User: How can a small helical protein grip a site made mostly of loops, where exposed backbone and acidic side chains lie beside nonpolar ones? The target is a DOMON-like domain-containing protein from Pseudomonadota, and the binder is an 81-residue minibinder.

Target: MRRALTRHPTTPCPAVETIEVEAGRTSRGGLALRYRLRGVLADLIVPGPAVPARMDGLWEHTCFEAFVSFGGDGYLEFNVAPSGRWAAYRFEGYRKGMAPFETDPPRIEVEAGASQLDVRVDLALPEAGPVRLGLTAVIEAADGGLSYWALAHPPGPPDFHRAETRVLAL

Starting design: NAEWEKVQASNQARLLARERGFDTLEGFVAGAKEQGLDLILNDADLEHIFEKFQLYKARKAEEKALEAKMTPEELERRRRR

Predicted complex (target, then binder):
Amino acid sequence: MRRALTRHPTTPCPAVETIEVEAGRTSRGGLALRYRLRGVLADLIVPGPAVPARMDGLWEHTCFEAFVSFGGDGYLEFNVAPSGRWAAYRFEGYRKGMAPFETDPPRIEVEAGASQLDVRVDLALPEAGPVRLGLTAVIEAADGGLSYWALAHPPGPPDFHRAETRVLAL
Amino acid sequence: NAEWEKVQASNQARLLARERGFDTLEGFVAGAKEQGLDLILNDADLEHIFEKFQLYKARKAEEKALEAKMTPEELERRRRR
């Protein structure tokens, strides 16, 4: 499936023209995700390659995210930075009961140039079956401004944790 | 590729400025040369980066002033959108 992320209207980012996303299932039942940002990368902060590892706080900088529900009130949050650093969390309900989620490290591939950043991610999922998926991005501009991008934004400030953002059924 | 190397060098220079807090363009350029960033970034690149760093400082000062007036709950919501 291919979609465009929508920038939250209260968080401008002139350097980014579009962020397109693709999502599907892997042969092992996980998720195959692709985030394609087009814009002026020199006007953004795009973290460079680092040793792959889990790291907290990735959402404070340029970061691509996936929110996954299996039908209950709980959900998973995966964060993937262009550096190859990542995190995974589980929630028992809307912003409740957050804990680190033990999972296999995602496979992350990054290609980039002056005007495009292409991030491909394979995620393992803890159970089989249909999921509701929200795809988002946090983009840090060179001046330190953050913009928030998602498939859908509920009314109010940016809030990726709302179930209304999980518009993809896979 | 060469385009991505320039973006990476620009990111490194921006992070250097944020870490060191240079007050002058001349100081920033000297710092960038110590890191070898001038091998990829020309004078115009470094000047542009320093200009954006001034905007970054202004934004952070404004954010700090606003956050000083917030409750712990307001701060938590601001950080975890």
């Amino acid at each position: 499936m291919r979609r465009a992320l929508t920038r939250h209207p209260t968080t401008p980012c002139p350097a980014v023209e579009t962020i397109e996303v693709e999502a599907g299932r892997t042969s092992r039942g996980g998720l195959a995700l692709r985030y394609r940002l087009r814009g002026v990368l020199a006007d953004l902060i795009v973290p460079g390659p680092a040793v792959p590892a889990r790291m907290d706080g990735l959402w404070e900088h340029t970061c691509f995210e996936a929110f996954v529900s299996f039908g209950g009130d709980g959900y998973l949050e995966f964060n993937v930075a262009p550096s190859g650093r990542w995190a995974a969390y589980r929630f028992e309900g809307y912003r409740k009961g957050m804990a680190p989620f033990e999972t296999d490290p995602p496979r992350i591939e990054v290609e980039a140039g002056a005007s495009q950043l292409d991030v491909r991610v394979d995620l393992a999922l803890p159970e089989a079956g249909p999921v509701r998926l929200g795809l988002t991005a946090v983009i840090e501009a060179a001046d330190g401004g953050l913009s928030y991008w998602a498939l859908a934004h509920p009314p109010g400030p940016p809030d990726f944790h709302r179930a209304e953002t999980r518009v993809l059924a896979l | 590729n060469a385009e991505w190397e320039k973006v990476q060098a620009s990111n490194q220079a921006r992070l250097l400025a944020r870490e060191r807090g240079f007050d002058t363009l001349e100081g920033f350029v000297a710092g960038a040369k110590e890191q070898g960033l001038d091998l990829i970034l020309n004078d115009a690149d470094l000047e542009h980066i320093f200009e954006k760093f001034q905007l970054y400082k202004a934004r952070k000062a404004e954010e700090k002033a606003l956050e000083a007036k917030m409750t712990p709950e307001e701060l938590e919501r601001r950080r975890r959108r």

Model: Such a site calls for covering nonpolar surface while giving any buried polar groups new partners. Initially, the binder's first helix lies along target residues Leu41 to Val46, its third helix meets target Asp43 and Ala142 to Gly145, and its tail reaches target Arg95 and Tyr148. All structures and outcomes here come from computation, and none was measured experimentally. Each round is compared with the reference, the best design so far.

User: What happens with Y56R, R80K and R81E?

Model: The variant ranks far lower. In the reference, binder Tyr56 rests against target Asp143 and Gly144, while the tail arginines hydrogen-bond through their backbone to target Arg95 and Phe160. The variant cannot be placed reliably, so its contacts offer no explanation. The starting design remains the reference.

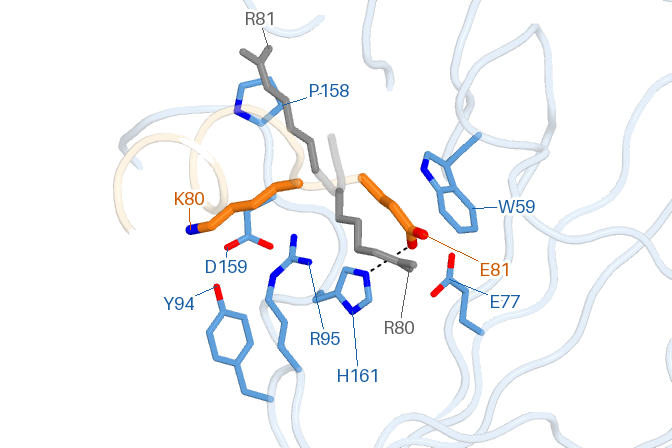
R81E and R80K near target Trp59, Arg95 and Pro158, with old side chains gray, new ones orange and target residues blue. Each close-up shows one of several predicted models, with close polar atoms joined by dashes; a bond that most other predictions lack is treated as absent in the text.

User: What about E3I, K52A and R80M?

Model: These mutations are predicted to be deleterious. Binder Ile3 adds contact with target Gly113, and binder Ala52 still touches target Ala142. However, binder Met80 loses target Trp59, and binder Arg81 loses target Pro158 and Phe160. A loosened tail may be the cost, though no mutation is isolated.

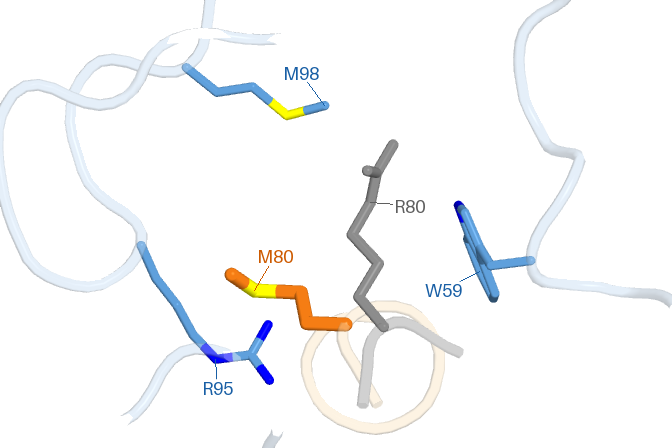
R80M beside target Trp59, Arg95 and Met98.

User: How do E3R, N11F and Y56F fare?

Model: They are expected to hurt. Binder Phe11 covers target Ile45, Val46 and Pro47 but gives up the asparagine's hydrogen bond to the Val46 backbone. Binder Arg3 shifts from target Ala114 to Gly113, and binder Phe56 keeps the tyrosine's contacts. The tail also loses target Trp59 and Phe160, leaving several possible causes.

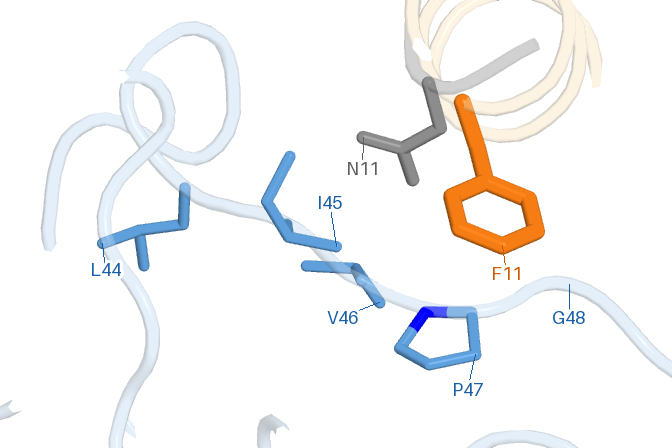
N11F beside target Ile45, Val46 and Pro47.

User: And N11L alone?

Model: It ranks higher and becomes the reference. Binder Leu11 trades the packing and hydrogen bond at target Val46 for contact with target Ile45, while binder Val7 gains target Ala42 and Ala114. Leucine against isoleucine is a natural nonpolar pairing, and it plausibly outweighs a hydrogen bond that water could also supply.

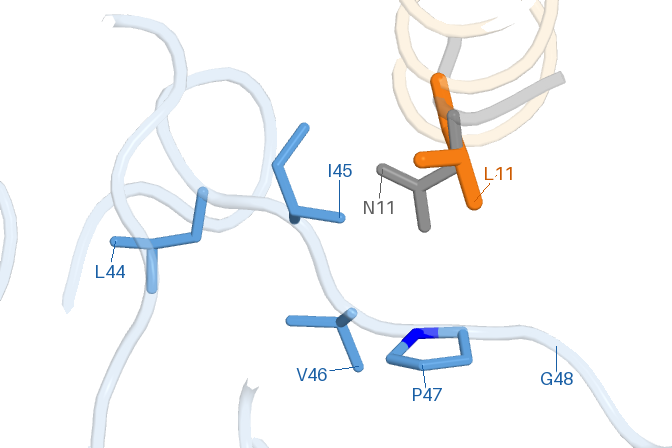
N11L along target residues Leu44 to Gly48.

User: What does a round of S10Y, L11N and R78Y do?

Model: It ranks lower. Binder Asn11 returns from target Ile45 to Val46, binder Tyr10 leans on target Ala42, and binder Tyr78 finds no lasting partner. Binder Arg14 also loses a salt bridge to target Asp43. This fits a preference for leucine at position 11, although the tyrosines may contribute.

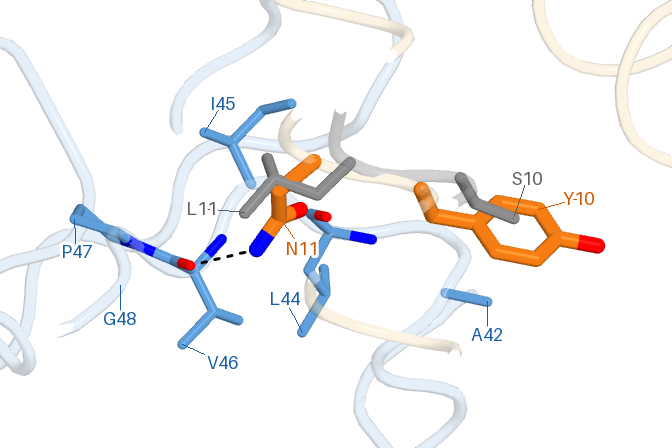
L11N and S10Y near target Ala42, Ile45 and Val46.

User: What about W4L, R14T and L55K?

Model: The combination is predicted to be beneficial, and all three join N11L in the reference. Binder Leu4 only grazes target Ala112, where tryptophan covered it and Gly113. Binder Thr14 retains target Ile45 and Ala142 but drops the arginine's polar bonds to target Ala42 and Asp43. Binder Lys55 still touches target Asp143, now with a complementary charge, and binder Arg18 gains a hydrogen bond to the backbone of target Ala141. Those gains may outweigh the losses, but no single mutation can be credited.

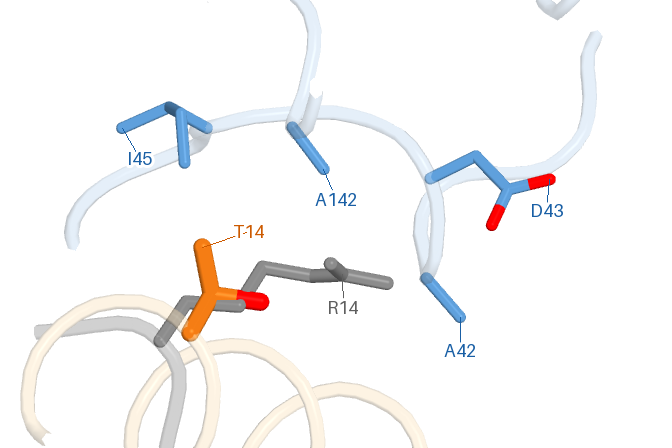
R14T among target Ala42, Asp43, Ile45 and Ala142.

User: How do S10W, R18V and K55Y compare?

Model: They rank far lower. Binder Arg18 forms a salt bridge with target Glu140 and hydrogen bonds to the backbone of target Ala141 and Ala142; valine makes none of these and scarcely reaches target Ile45. Binder Trp10 adds a hydrogen bond to target Ala42, and binder Tyr55 stays against target Asp143 without the positive charge. Losing the arginine's network is the likeliest cause.

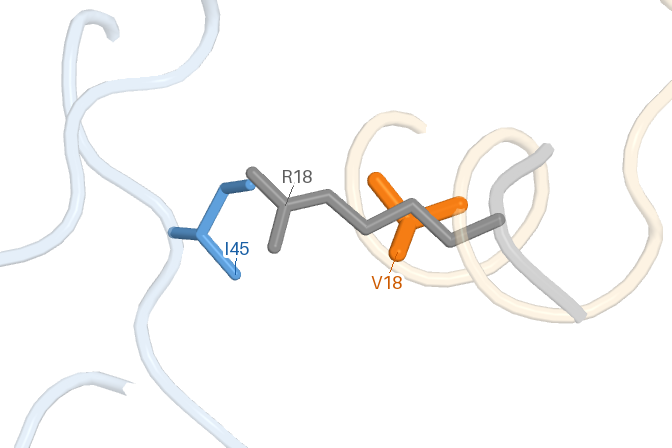
R18V near target Ile45, with the old binder laid onto the new pose.

User: And T14L, R59Q and R80E?

Model: These are expected to hurt badly. Binder Arg59 holds target Asp143 by both a salt bridge and a bond to its backbone, and lies across target Gly144 and Gly145. The shorter, uncharged glutamine merely brushes that loop. Binder Leu14 keeps the threonine's contacts, and the backbone of binder Glu80 bonds to target Arg95, so suspicion falls mainly on R59Q.

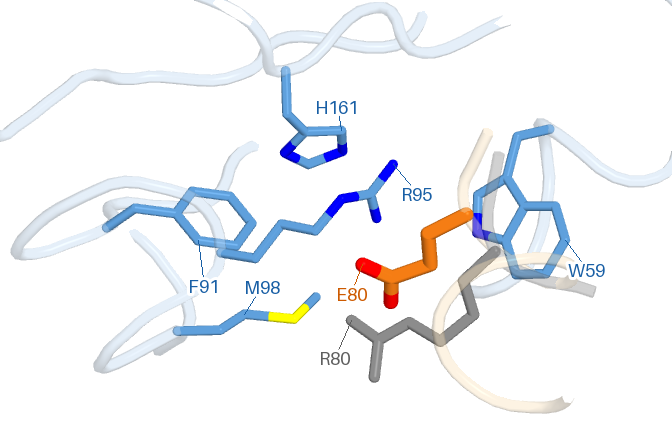
R80E near target Trp59, Arg95 and Met98.

User: What does K6F do?

Model: It is predicted to be neutral, so it is not kept. Binder Lys6 has no consistent partner, whereas phenylalanine reaches target Ala42. Covering a little more of an alanine apparently adds little.

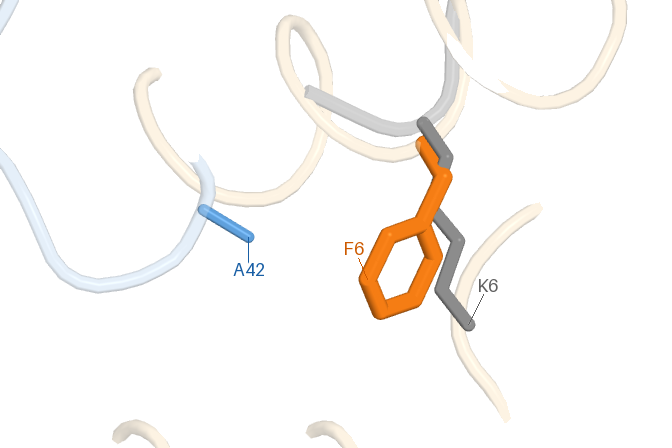
K6F beside target Ala42.

User: And Q35K?

Model: The variant ranks about the same. Position 35 lies in the binder's second helix, and neither side chain engages the target, which probably explains why the added charge is tolerated.

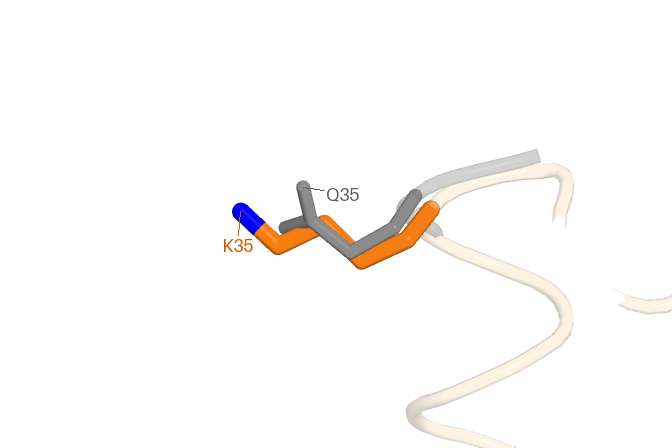
Q35K, with no target residue close enough to draw.

User: What comes of V7I, H48S and R59T?

Model: The set is predicted to be strongly deleterious. Binder Ser48 loses the histidine's hydrogen bond and packing with target Asp43. Binder Thr59 still bonds to the backbone of target Asp143 but lacks the salt bridge, and binder Ile7 exchanges target Leu41 for Gly113. A new salt bridge from binder Lys52 to target Asp43 does not rescue the design. Both replacements of binder Arg59 thus accompany large drops, suggesting that its charge and reach matter.

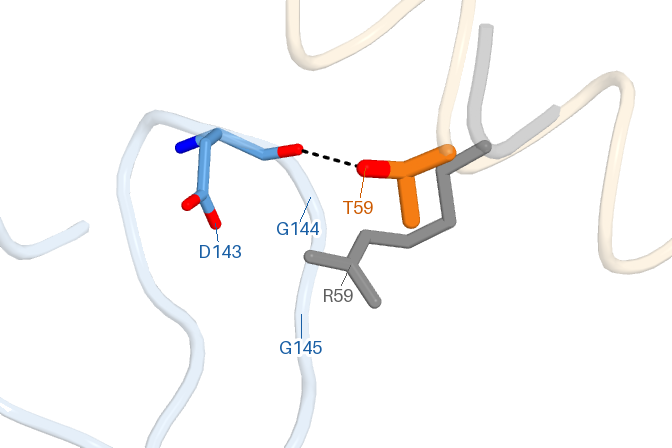
R59T beside target Asp143, Gly144 and Gly145.

User: How about E3D, R18K and R81E?

Model: This round ranks far lower. No dependable pose emerges, so only the old contacts offer clues. Lysine keeps the charge of binder Arg18 but lacks the broad guanidinium group that can serve several acceptors at once. R81E reverses a charge beside target Tyr148 and also appears in the earlier variant that cannot be placed. Either could be responsible, and shortening binder Glu3 beside target Ala114 cannot be excluded.

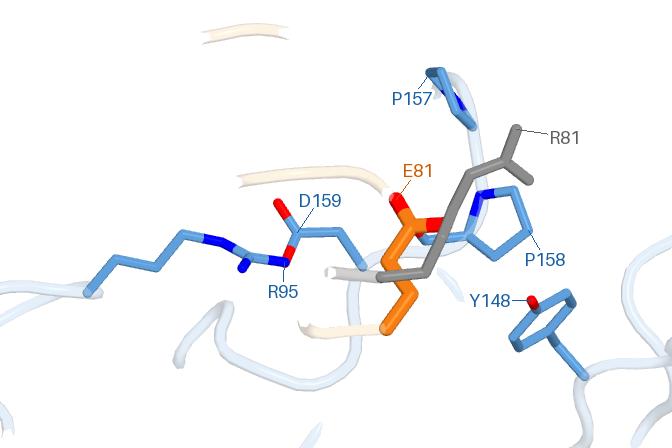
R81E near target Arg95, Tyr148 and Asp159.

User: What about R79K alone?

Model: It is expected to make little difference. Binder Arg79, in the fourth helix, only skims target Trp59, and lysine makes no persistent contact. The backbone bond from binder Arg81 to target Arg95 also disappears, so that bond seems dispensable.

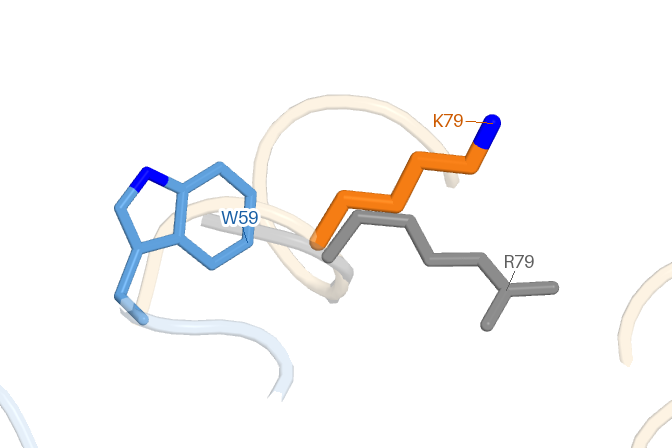
R79K near target Trp59.

User: And S10I?

Model: The prediction is neutral. Binder Ile10 sits against target Ala42, as serine does. Binder His48 loses target Asp43 while binder Lys52 gains a salt bridge to it, one of several shifts that may cancel out.

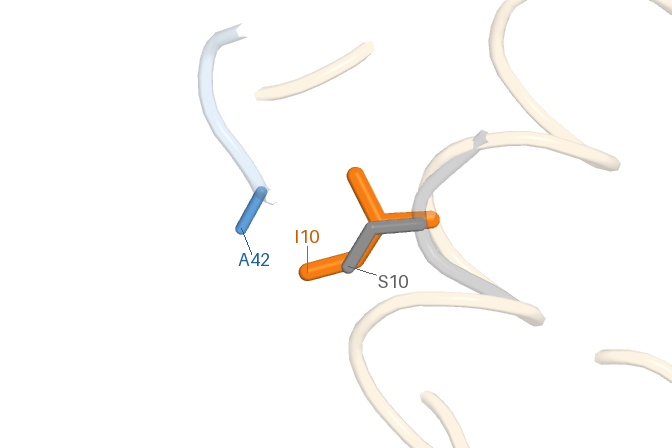
S10I beside target Ala42.

User: How do S10A, T14N and H48R fare?

Model: They rank about level with the reference. Binder Ala10 keeps target Ala42, and binder Asn14 keeps target Ile45 but loses Ala142. Binder Arg48 leaves target Asp43, which again pairs with binder Lys52. The histidine therefore looks replaceable, which points further toward R59T or V7I in the round containing H48S.

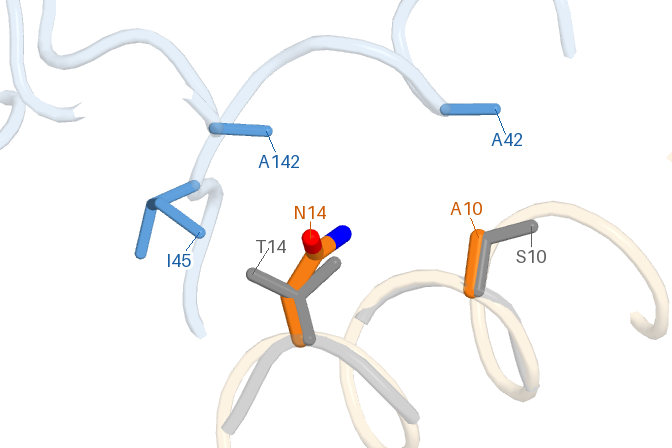
T14N and S10A near target Ala42, Ile45 and Ala142.

User: What happens with G36L, D38N and E47K?

Model: They are expected to hurt greatly. None of the original residues steadily touches the target, and the variant has no reliable pose, so contacts do not explain this. Binder Gly36 and Asp38 lie in a loop, and binder Glu47 in the third helix. Replacing a flexible glycine or removing two negative charges might disturb the binder's own fold.

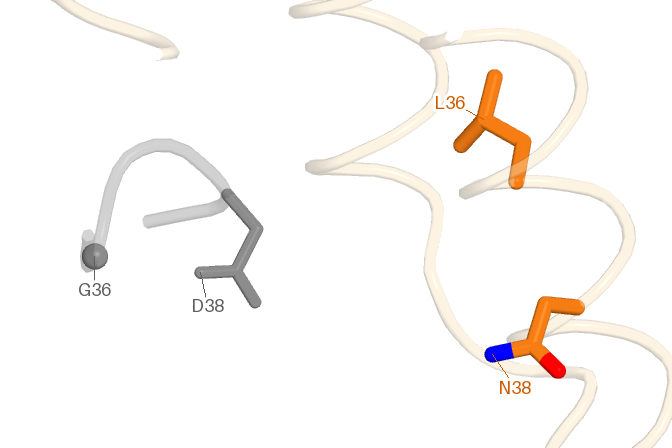
D38N and G36L, with the variant laid onto the earlier pose and no target residue close enough to draw.

User: And K52A, E67K and R80Y?

Model: Together they are predicted to be neutral. Binder Ala52 preserves contact with target Ala142 and Asp143, and binder position 67 stays off the interface. Binder Tyr80 settles against target Met98 and bonds through its backbone to target Arg95, both only lightly touched by the arginine, without evident benefit.

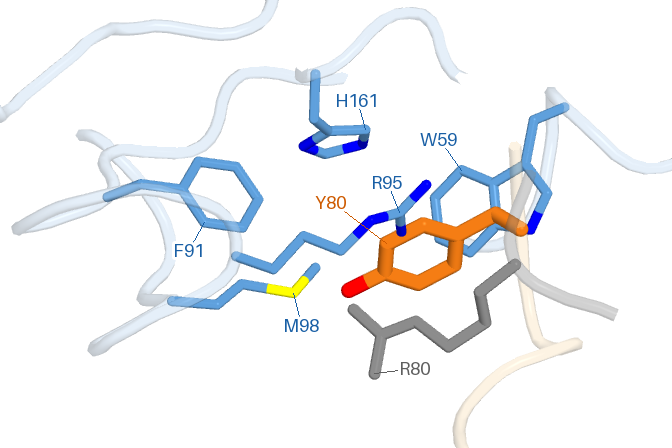
R80Y near target Trp59, Arg95 and Met98.

User: Which design ranks highest overall?

Model: The one carrying W4L, N11L, R14T and L55K. It ranks far higher than the start, and its interface is predicted with confidence.

Final design: NAELEKVQASLQATLLARERGFDTLEGFVAGAKEQGLDLILNDADLEHIFEKFQKYKARKAEEKALEAKMTPEELERRRRR

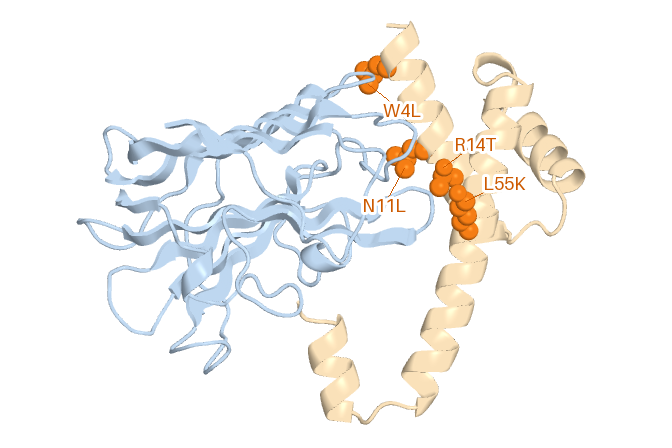
The final complex, with the target pale blue, the binder pale orange and side chains that differ from the start as orange spheres.

User: So what does this target want from a binder?

Model: The predictions favor arginines at binder positions 18 and 59, pairing with target Glu140 and Asp143 and bonding to nearby backbone. Every variant replacing either ranks far lower, though always with other mutations present. Binder Lys55 and Tyr56 line the same loop.

Against target Ile45, they favor leucine at binder position 11, the only gain traced to a single mutation, with binder Val7 and a compact Thr14 alongside. Binder positions 6, 10, 35, 48, 52, 79 and 80 tolerate at least some changes, and extra contacts there bring no clear predicted gain.

They argue against shortening those two arginines, placing glutamate at binder position 81, or assuming that residues away from the interface, such as those around binder Gly36, are free to change.